Engineer: The target is a DUF4440 domain-containing protein from Geodermatophilaceae: MSRSHVDALNATLTQALEKNDSGLLASIYSPDARLLPPGSDPATGQGIQAYWQSVMDMGVTGGRLETVSLEERDDLAVEEGRYEMQVGSEVVDEGKYVVVHRRQPDGDWKLAIDIWNSNQSPQTPPTG

The starting nanobody, numbered sequentially along its chain, is: EVQLVESGGGLVQAGGSLRLSCVASGITNWYLGMAWYRQPPGNERDWVATIFLRKLEYADSVKGRFTVSRDNAKNTLYLQMNSLEPEDTATYYCWDHGEKIWGQGTLVTVSS

Structure prediction before any mutation:
């Protein structure tokens, strides 16, 4: 069962946010991974760390991930989940994600495709 | 090519109001934050306000007087400036965190 490795990767992601450590966060992705965030083109290679550094620069210090379902076949696992993104104690975003996990030649698991969709629309500012 | 263009600056009497606009062309990254900065004559560029998802933040010097907002249909960031004082005189710049770009700036002069 790949649930324990998914839990470990998700814990590393939230730990990296708490530590403001984009290098640690980037390390959970495979070398050929694709990051598919809202509002932007896919990020790859060094762009993945750069993207997460931009998120951290906005003050994101926490996140909560909840796996909804996980289906594993051989060297591939597909995870559907829900997330919250936090600046300090404030939840600034929430949504759902699909992550494709892939077992690497060394036996470790990495994120290969990471897409999420915010429950927010492109924002209309609050009336002042 | 990605550009940010500020407008709405000008000369205003102390106590007055202005609304600055920053129109993004070629940029659709609504998810990462945008900010306003200002550079008083002869000084460094100072942070003014940031909008990131649900979070609005302001420099202490402008809290209660300035409001940042965003119109996603027009791809435009706004800064409503009320109760202006001479110390608010500066060139105002917008910044897009996703694209890592600055606008060219718009000059605001507040006369006493």
């Amino acid at each position: 069962m790949s649930r324990s490795h998914v839990d470990a990767l998700n814990a590393t992601l939230t730990q990296a946010l708490e530590k403001n450590d984009s290098g640690l966060l980037a390390s959970i992705y495979s070398p050929d991974a694709r990051l598919l965030p809202p509002g932007s083109d896919p990020a790859t290679g060094q762009g993945i760390q750069a993207y997460w550094q931009s998120v951290m620069d906005m003050g994101v210090t926490g996140g909560r991930l909840e796996t909804v379902s996980l289906e594993e076949r051989d060297d591939l696992a597909v995870e559907e989940g829900r997330y919250e993104m936090q600046v300090g104690s404030e939840v600034v975003d929430e949504g759902k994600y699909v992550v494709v996990h892939r077992r690497q030649p060394d036996g470790d698991w990495k994120l290969a495709i990471d897409i999420w969709n915010s429950n927010q629309s492109p924002q209309t500012p609050p009336t002042g | 090519e990605v550009q940010l263009v500020e407008s709405g600056g000008g000369l205003v009497q102390a106590g007055g109001s202005l609304r600055l606009s920053c129109v993004a062309s070629g940029i659709t990254n609504w998810y990462l934050g945008m900010a306003w900065y200002r550079q008083p004559p002869g000084n460094e560029r100072d942070w003014v306000a940031t909008i990131f998802l649900r979070k609005l933040e302001y420099a202490d010097s402008v809290k209660g007087r300035f409001t940042v907002s965003r119109d996603n249909a027009k791809n435009t960031l706004y800064l409503q400036m009320n109760s202006l004082e001479p110390e608010d005189t500066a060139t105002y710049y917008c910044w897009d965190h996703g694209e890592k770009i600055w606008g060219q700036g718009t000059l605001v002069t507040v006369s006493s």

Analyst: All structures and binding effects here are computed predictions, with nothing measured.

Engineer: The first design makes binder replacements W30→M and L56→I. W30 in CDR1 rests against target P38 and P122, while L56 in CDR2 has no stable contact. Any binding penalty?

Analyst: Yes, a predicted penalty. Neither new residue holds a contact. Losing a flat ring against two prolines probably hurts, though the replacements aren't separated.

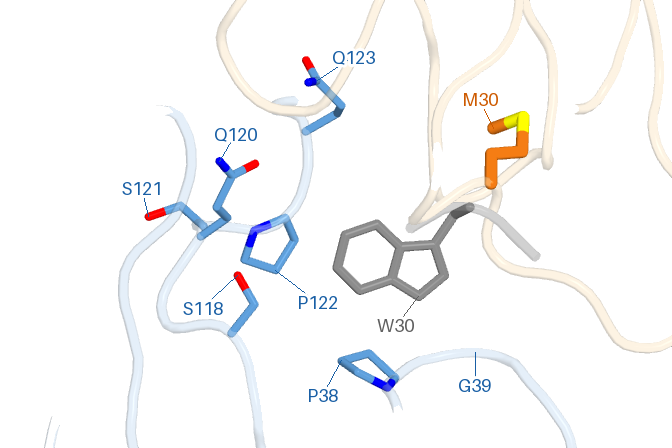
W30→M near target P38 and P122, with the old side chain gray, the new one orange and target residues blue. Only one of the repeated predictions is pictured each time, with dashes for its possible hydrogen bonds; some don't hold up in repeat predictions, and the text doesn't count them.

Engineer: Is L53→Y favourable? This CDR2 leucine lies against target V92 and D93.

Analyst: No, it is predicted to be strongly unfavourable. No reliable binding arrangement emerges, perhaps because tyrosine is too bulky beside that strand.

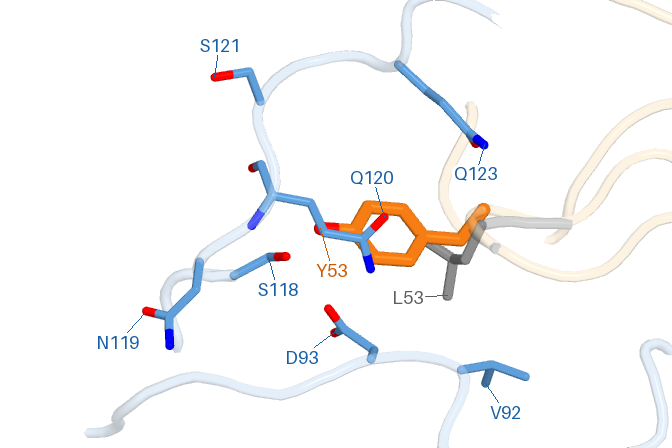
L53→Y overlaid on the earlier pose, near target V92 and D93.

Engineer: Would W30→V alone, replacing the ring against target P38 and P122, mature affinity?

Analyst: No, it erodes predicted affinity. Valine makes no lasting contact and seems too short to reach the prolines. Binder N72 also stops packing against target P122, although binder K55 gains packing against target E90.

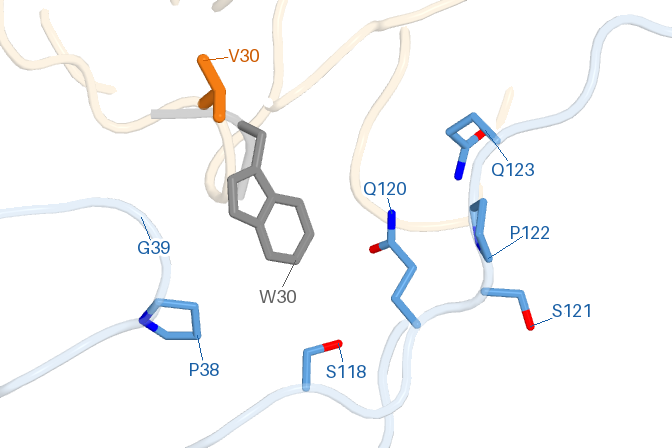
W30→V near target P38 and P122.

Engineer: L32 in CDR1 touches target Y51, and F52 in CDR2 covers target M58, V60 and V87. Any penalty from L32→V with F52→L?

Analyst: Yes, a large computed penalty, with no convincing placement of the binder. Both side chains shrink, which may leave hydrophobic surface poorly covered, but either could be responsible.

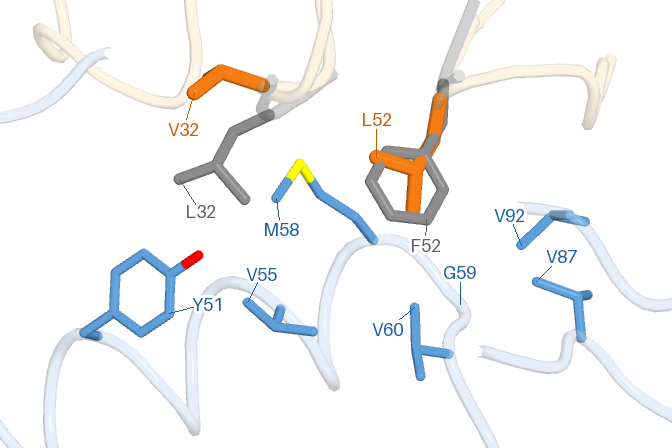
F52→L and L32→V near target Y51, M58, V60 and V87.

Engineer: Is L32→F with K55→L favourable? L32 meets only target Y51, while K55 in CDR2 lies along target V87 and V92 and forms a salt bridge with E90.

Analyst: Yes, the prediction is favourable, and this becomes the running best. F32 spreads across target helix residues Y51, S54, V55 and M58. L55 gives up the salt bridge but contacts target V87, E90 and V92, and binder T67 reaches target G128. Broader nonpolar packing is a plausible reason, though neither replacement can take sole credit.

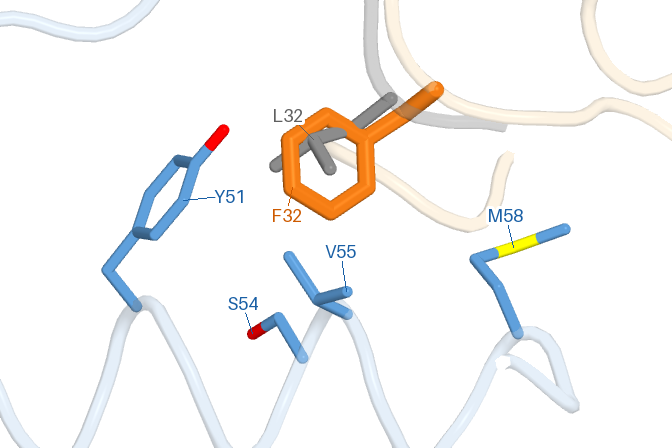
L32→F near target Y51, S54, V55 and M58.

Engineer: With those carried forward, would Y31→K plus F52→Y mature affinity? Y31 in CDR1 contacts target P38, M85 and D93 and hydrogen-bonds to D93 and W116. Binder F52 covers target M58, V60, V87 and V92.

Analyst: No, modelled affinity falls sharply, and the complex is uncertain. Lysine probably cannot reproduce tyrosine's ring packing and hydrogen-bond geometry, while a hydroxyl at 52 may suit its greasy surroundings poorly.

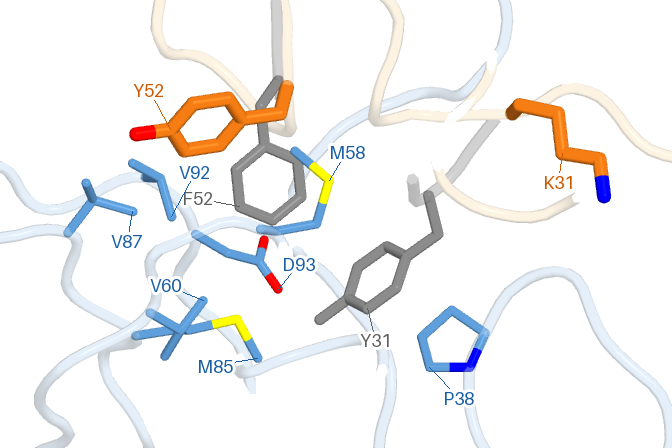
Y31→K and F52→Y overlaid on the earlier pose, near target P38, M58, V87 and D93.

Engineer: Any penalty from W30→Y, which swaps the ring against target P38 and P122 for another aromatic?

Analyst: Yes, a heavy one is predicted. Y30 keeps target P122 but loses P38, while binder N29 gains a hydrogen bond to target S40. Spanning both prolines may take tryptophan's larger ring, though the contacts don't explain so steep a drop.

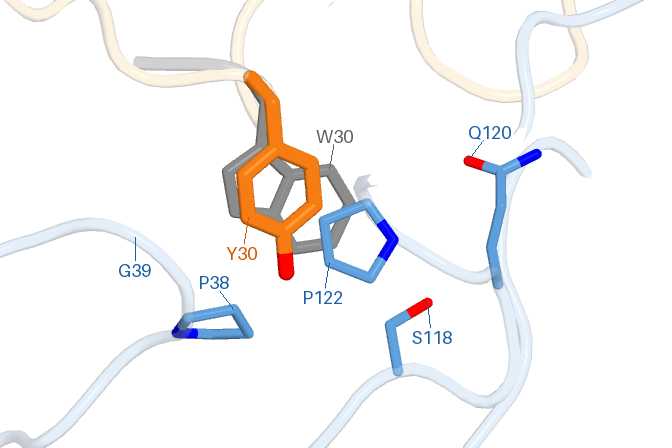
W30→Y near target P38 and P122.

Engineer: I51 in CDR2 leans on target P126. Is I51→L a favourable change?

Analyst: No, it is computed to be very unfavourable, leaving no dependable pose. One contact hardly explains that; isoleucine's branching may help shape CDR2.

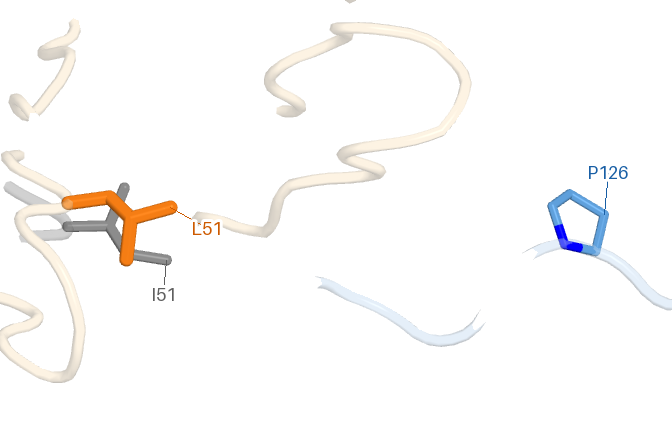
I51→L near target P126.

Engineer: Would F32→V count as affinity-maturing? The phenylalanine spans target Y51, S54, V55 and M58.

Analyst: No, expected affinity erodes severely, and the binder's position is unresolved. Both designs with valine here fare badly, suggesting that this helix calls for a longer side chain.

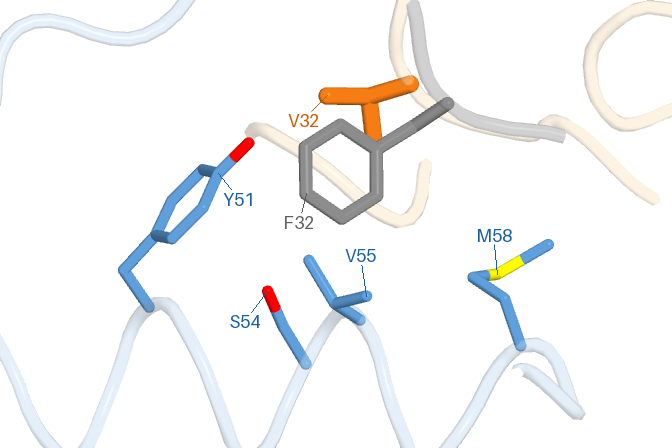
F32→V near target Y51, S54, V55 and M58.

Engineer: In CDR1, N29 touches target G39 and hydrogen-bonds to its backbone, while binder G33 just grazes target M58. Any penalty from N29→H with G33→I?

Analyst: Yes, a large predicted one, without a trustworthy complex. Histidine might disrupt the hydrogen bond, or isoleucine might crowd the loop.

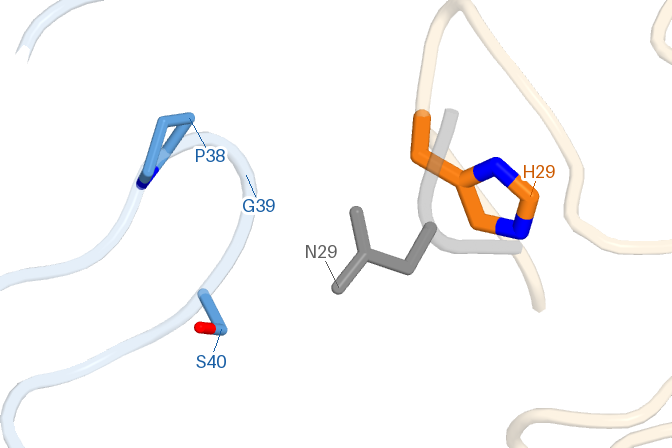
N29→H overlaid on the earlier pose, near target P38, G39 and S40.

Engineer: Is L53→F with Y58→H favourable? L53 contacts target V92, D93 and Q120, and binder Y58, also in CDR2, only brushes target G128.

Analyst: No, the prediction is much worse, and no clear pose forms. A second aromatic at 53 faring poorly hints at limited room, although Y58→H may contribute.

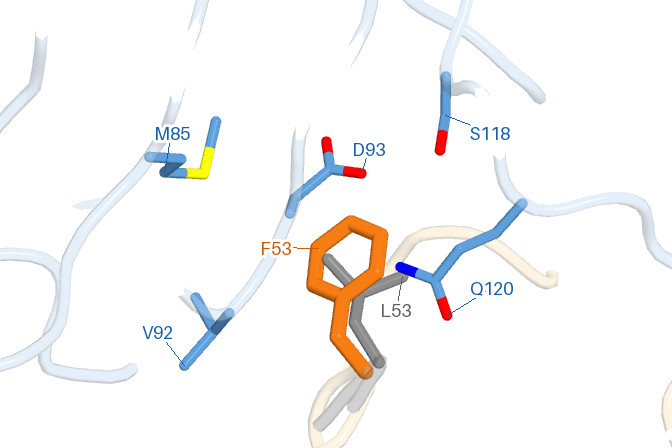
L53→F near target V92, D93 and Q120.

Engineer: Would Y31→L mature affinity? It replaces the tyrosine that touches target P38 and M85 and hydrogen-bonds to D93 and W116.

Analyst: No, computed affinity drops steeply, with no reliable placement. Leucine has neither ring nor hydroxyl, so hydrophobicity alone appears insufficient here.

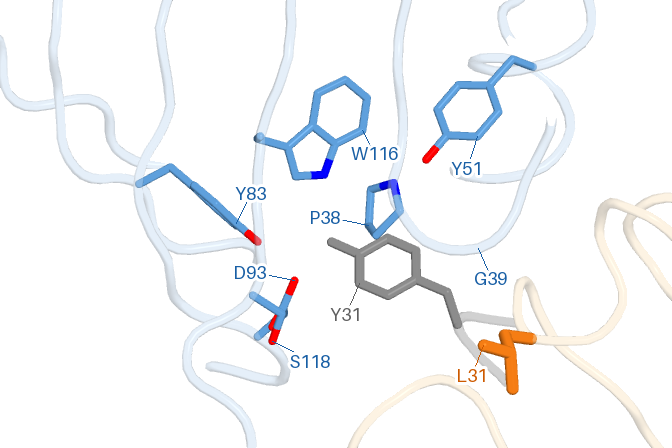
Y31→L near target P38, D93 and W116.

Engineer: Any penalty from G33→S, where glycine scarcely reaches target M58?

Analyst: Yes, a severe penalty is predicted, and the pose is uncertain. Serine may bury a hydroxyl beside methionine without a hydrogen-bond partner.

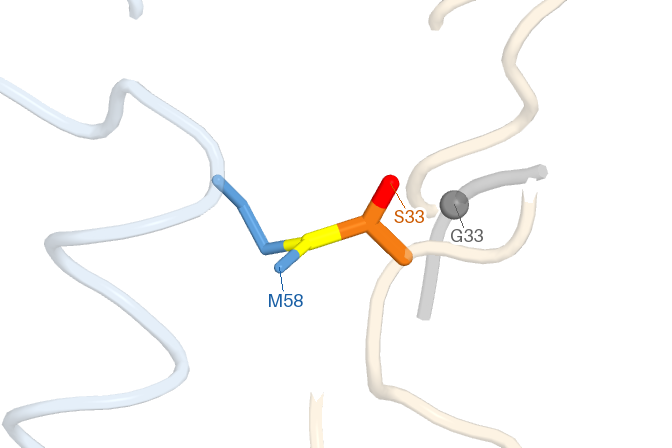
G33→S near target M58.

Engineer: Is Y31→T with G33→S favourable? That changes both the tyrosine bonded to target D93 and W116 and the glycine skimming target M58.

Analyst: No, it is modelled as highly unfavourable, again without a credible complex. Threonine is probably too short for tyrosine's bonds, but G33→S is damaging alone, so threonine's share is unknown.

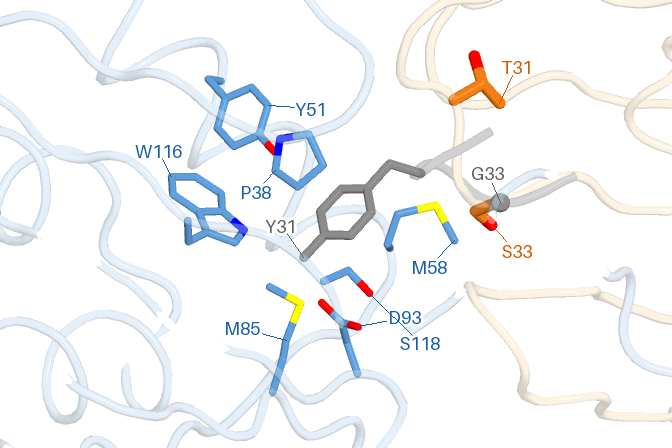
Y31→T and G33→S overlaid on the earlier pose, near target M58, D93 and W116.

Engineer: Would G33→A, at that same faint contact with target M58, mature affinity?

Analyst: Yes, predicted affinity improves, making this the running best. A33 settles against target M58, and binder N29 gains a hydrogen bond to target S40. Binder Y31, F32 and L53 lose contact with target M85, V55 and Q120, respectively. The methyl likely fills a small nonpolar gap without the cost of burying serine's hydroxyl.

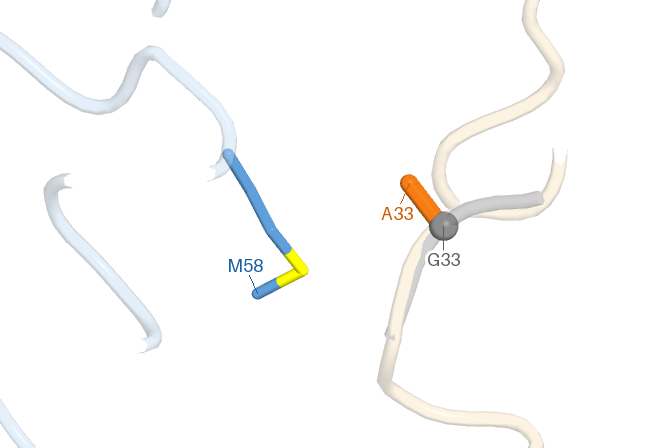
G33→A near target M58.

Engineer: From there, any penalty from A33→L with R54→Y? A33 touches target M58. Binder R54, in CDR2, forms a salt bridge with target E94, hydrogen-bonds to the V91 backbone, and bonds through its own backbone to Q120.

Analyst: Yes, a large computed penalty, with no well-defined pose. Leucine may overfill the gap, and tyrosine lacks the charge to pair with target E94. Either could explain the loss.

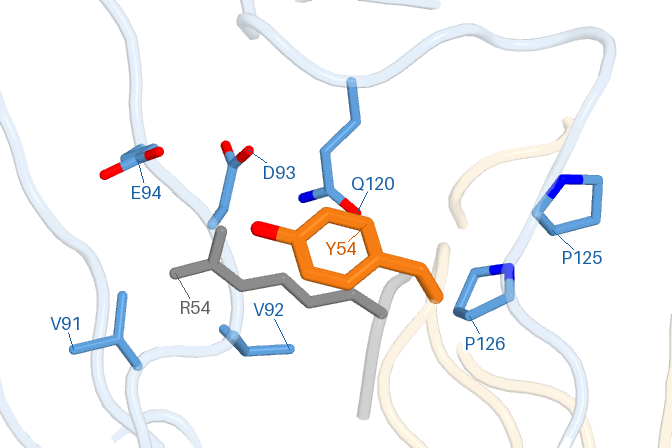
R54→Y overlaid on the earlier pose, near target V91, E94 and Q120.

Engineer: Is A33→G with L56→K favourable? A33 sits against target M58, and binder L56 now rests on target P126 and G128.

Analyst: No, it is predicted to be unfavourable. G33 only grazes target M58, and K56 merely brushes target T127. Binder F32 and L53 regain target V55 and Q120, respectively, while binder R54 loses its packing against Q120. Undoing the helpful alanine could account for the decline, so lysine's effect is unclear.

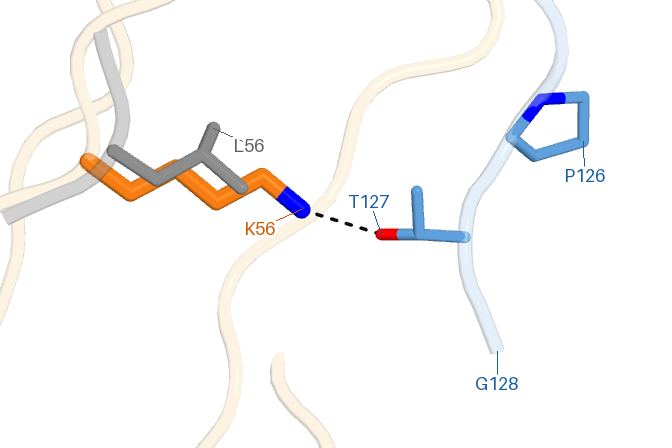
L56→K near target P126, T127 and G128.

Engineer: Which design is best overall?

Analyst: The one carrying L32→F, G33→A and K55→L, which has a confidently modelled interface and is predicted to bind far better than the start: EVQLVESGGGLVQAGGSLRLSCVASGITNWYFAMAWYRQPPGNERDWVATIFLRLLEYADSVKGRFTVSRDNAKNTLYLQMNSLEPEDTATYYCWDHGEKIWGQGTLVTVSS

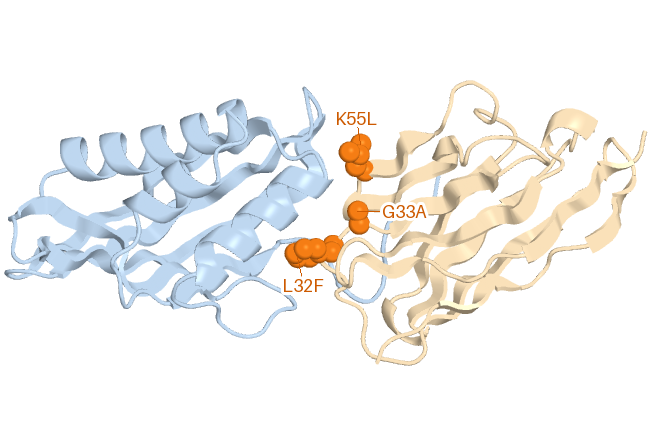
The final complex, with the target pale blue, the binder pale orange and the side chains that differ from the start as orange spheres.

Engineer: What does this target want from a binder?

Analyst: The predictions favour an interface carried by CDR1 and CDR2. In CDR1, they favour tryptophan at 30 across target P38 and P122, tyrosine at 31 bonding to target D93 and W116, phenylalanine at 32 along the helix, and alanine's small methyl at 33 against target M58.

In CDR2, they favour keeping isoleucine at 51 and leucine at 53. The best design also sets binder F52 and L55 on the hydrophobic patch around target V87 and V92, and pairs binder R54 with target E94, though no single replacement isolates those three.

They argue against shrinking 30 or 32, removing tyrosine at 31, putting an aromatic at 53, and placing a hydroxyl, or probably anything bulky, at 33.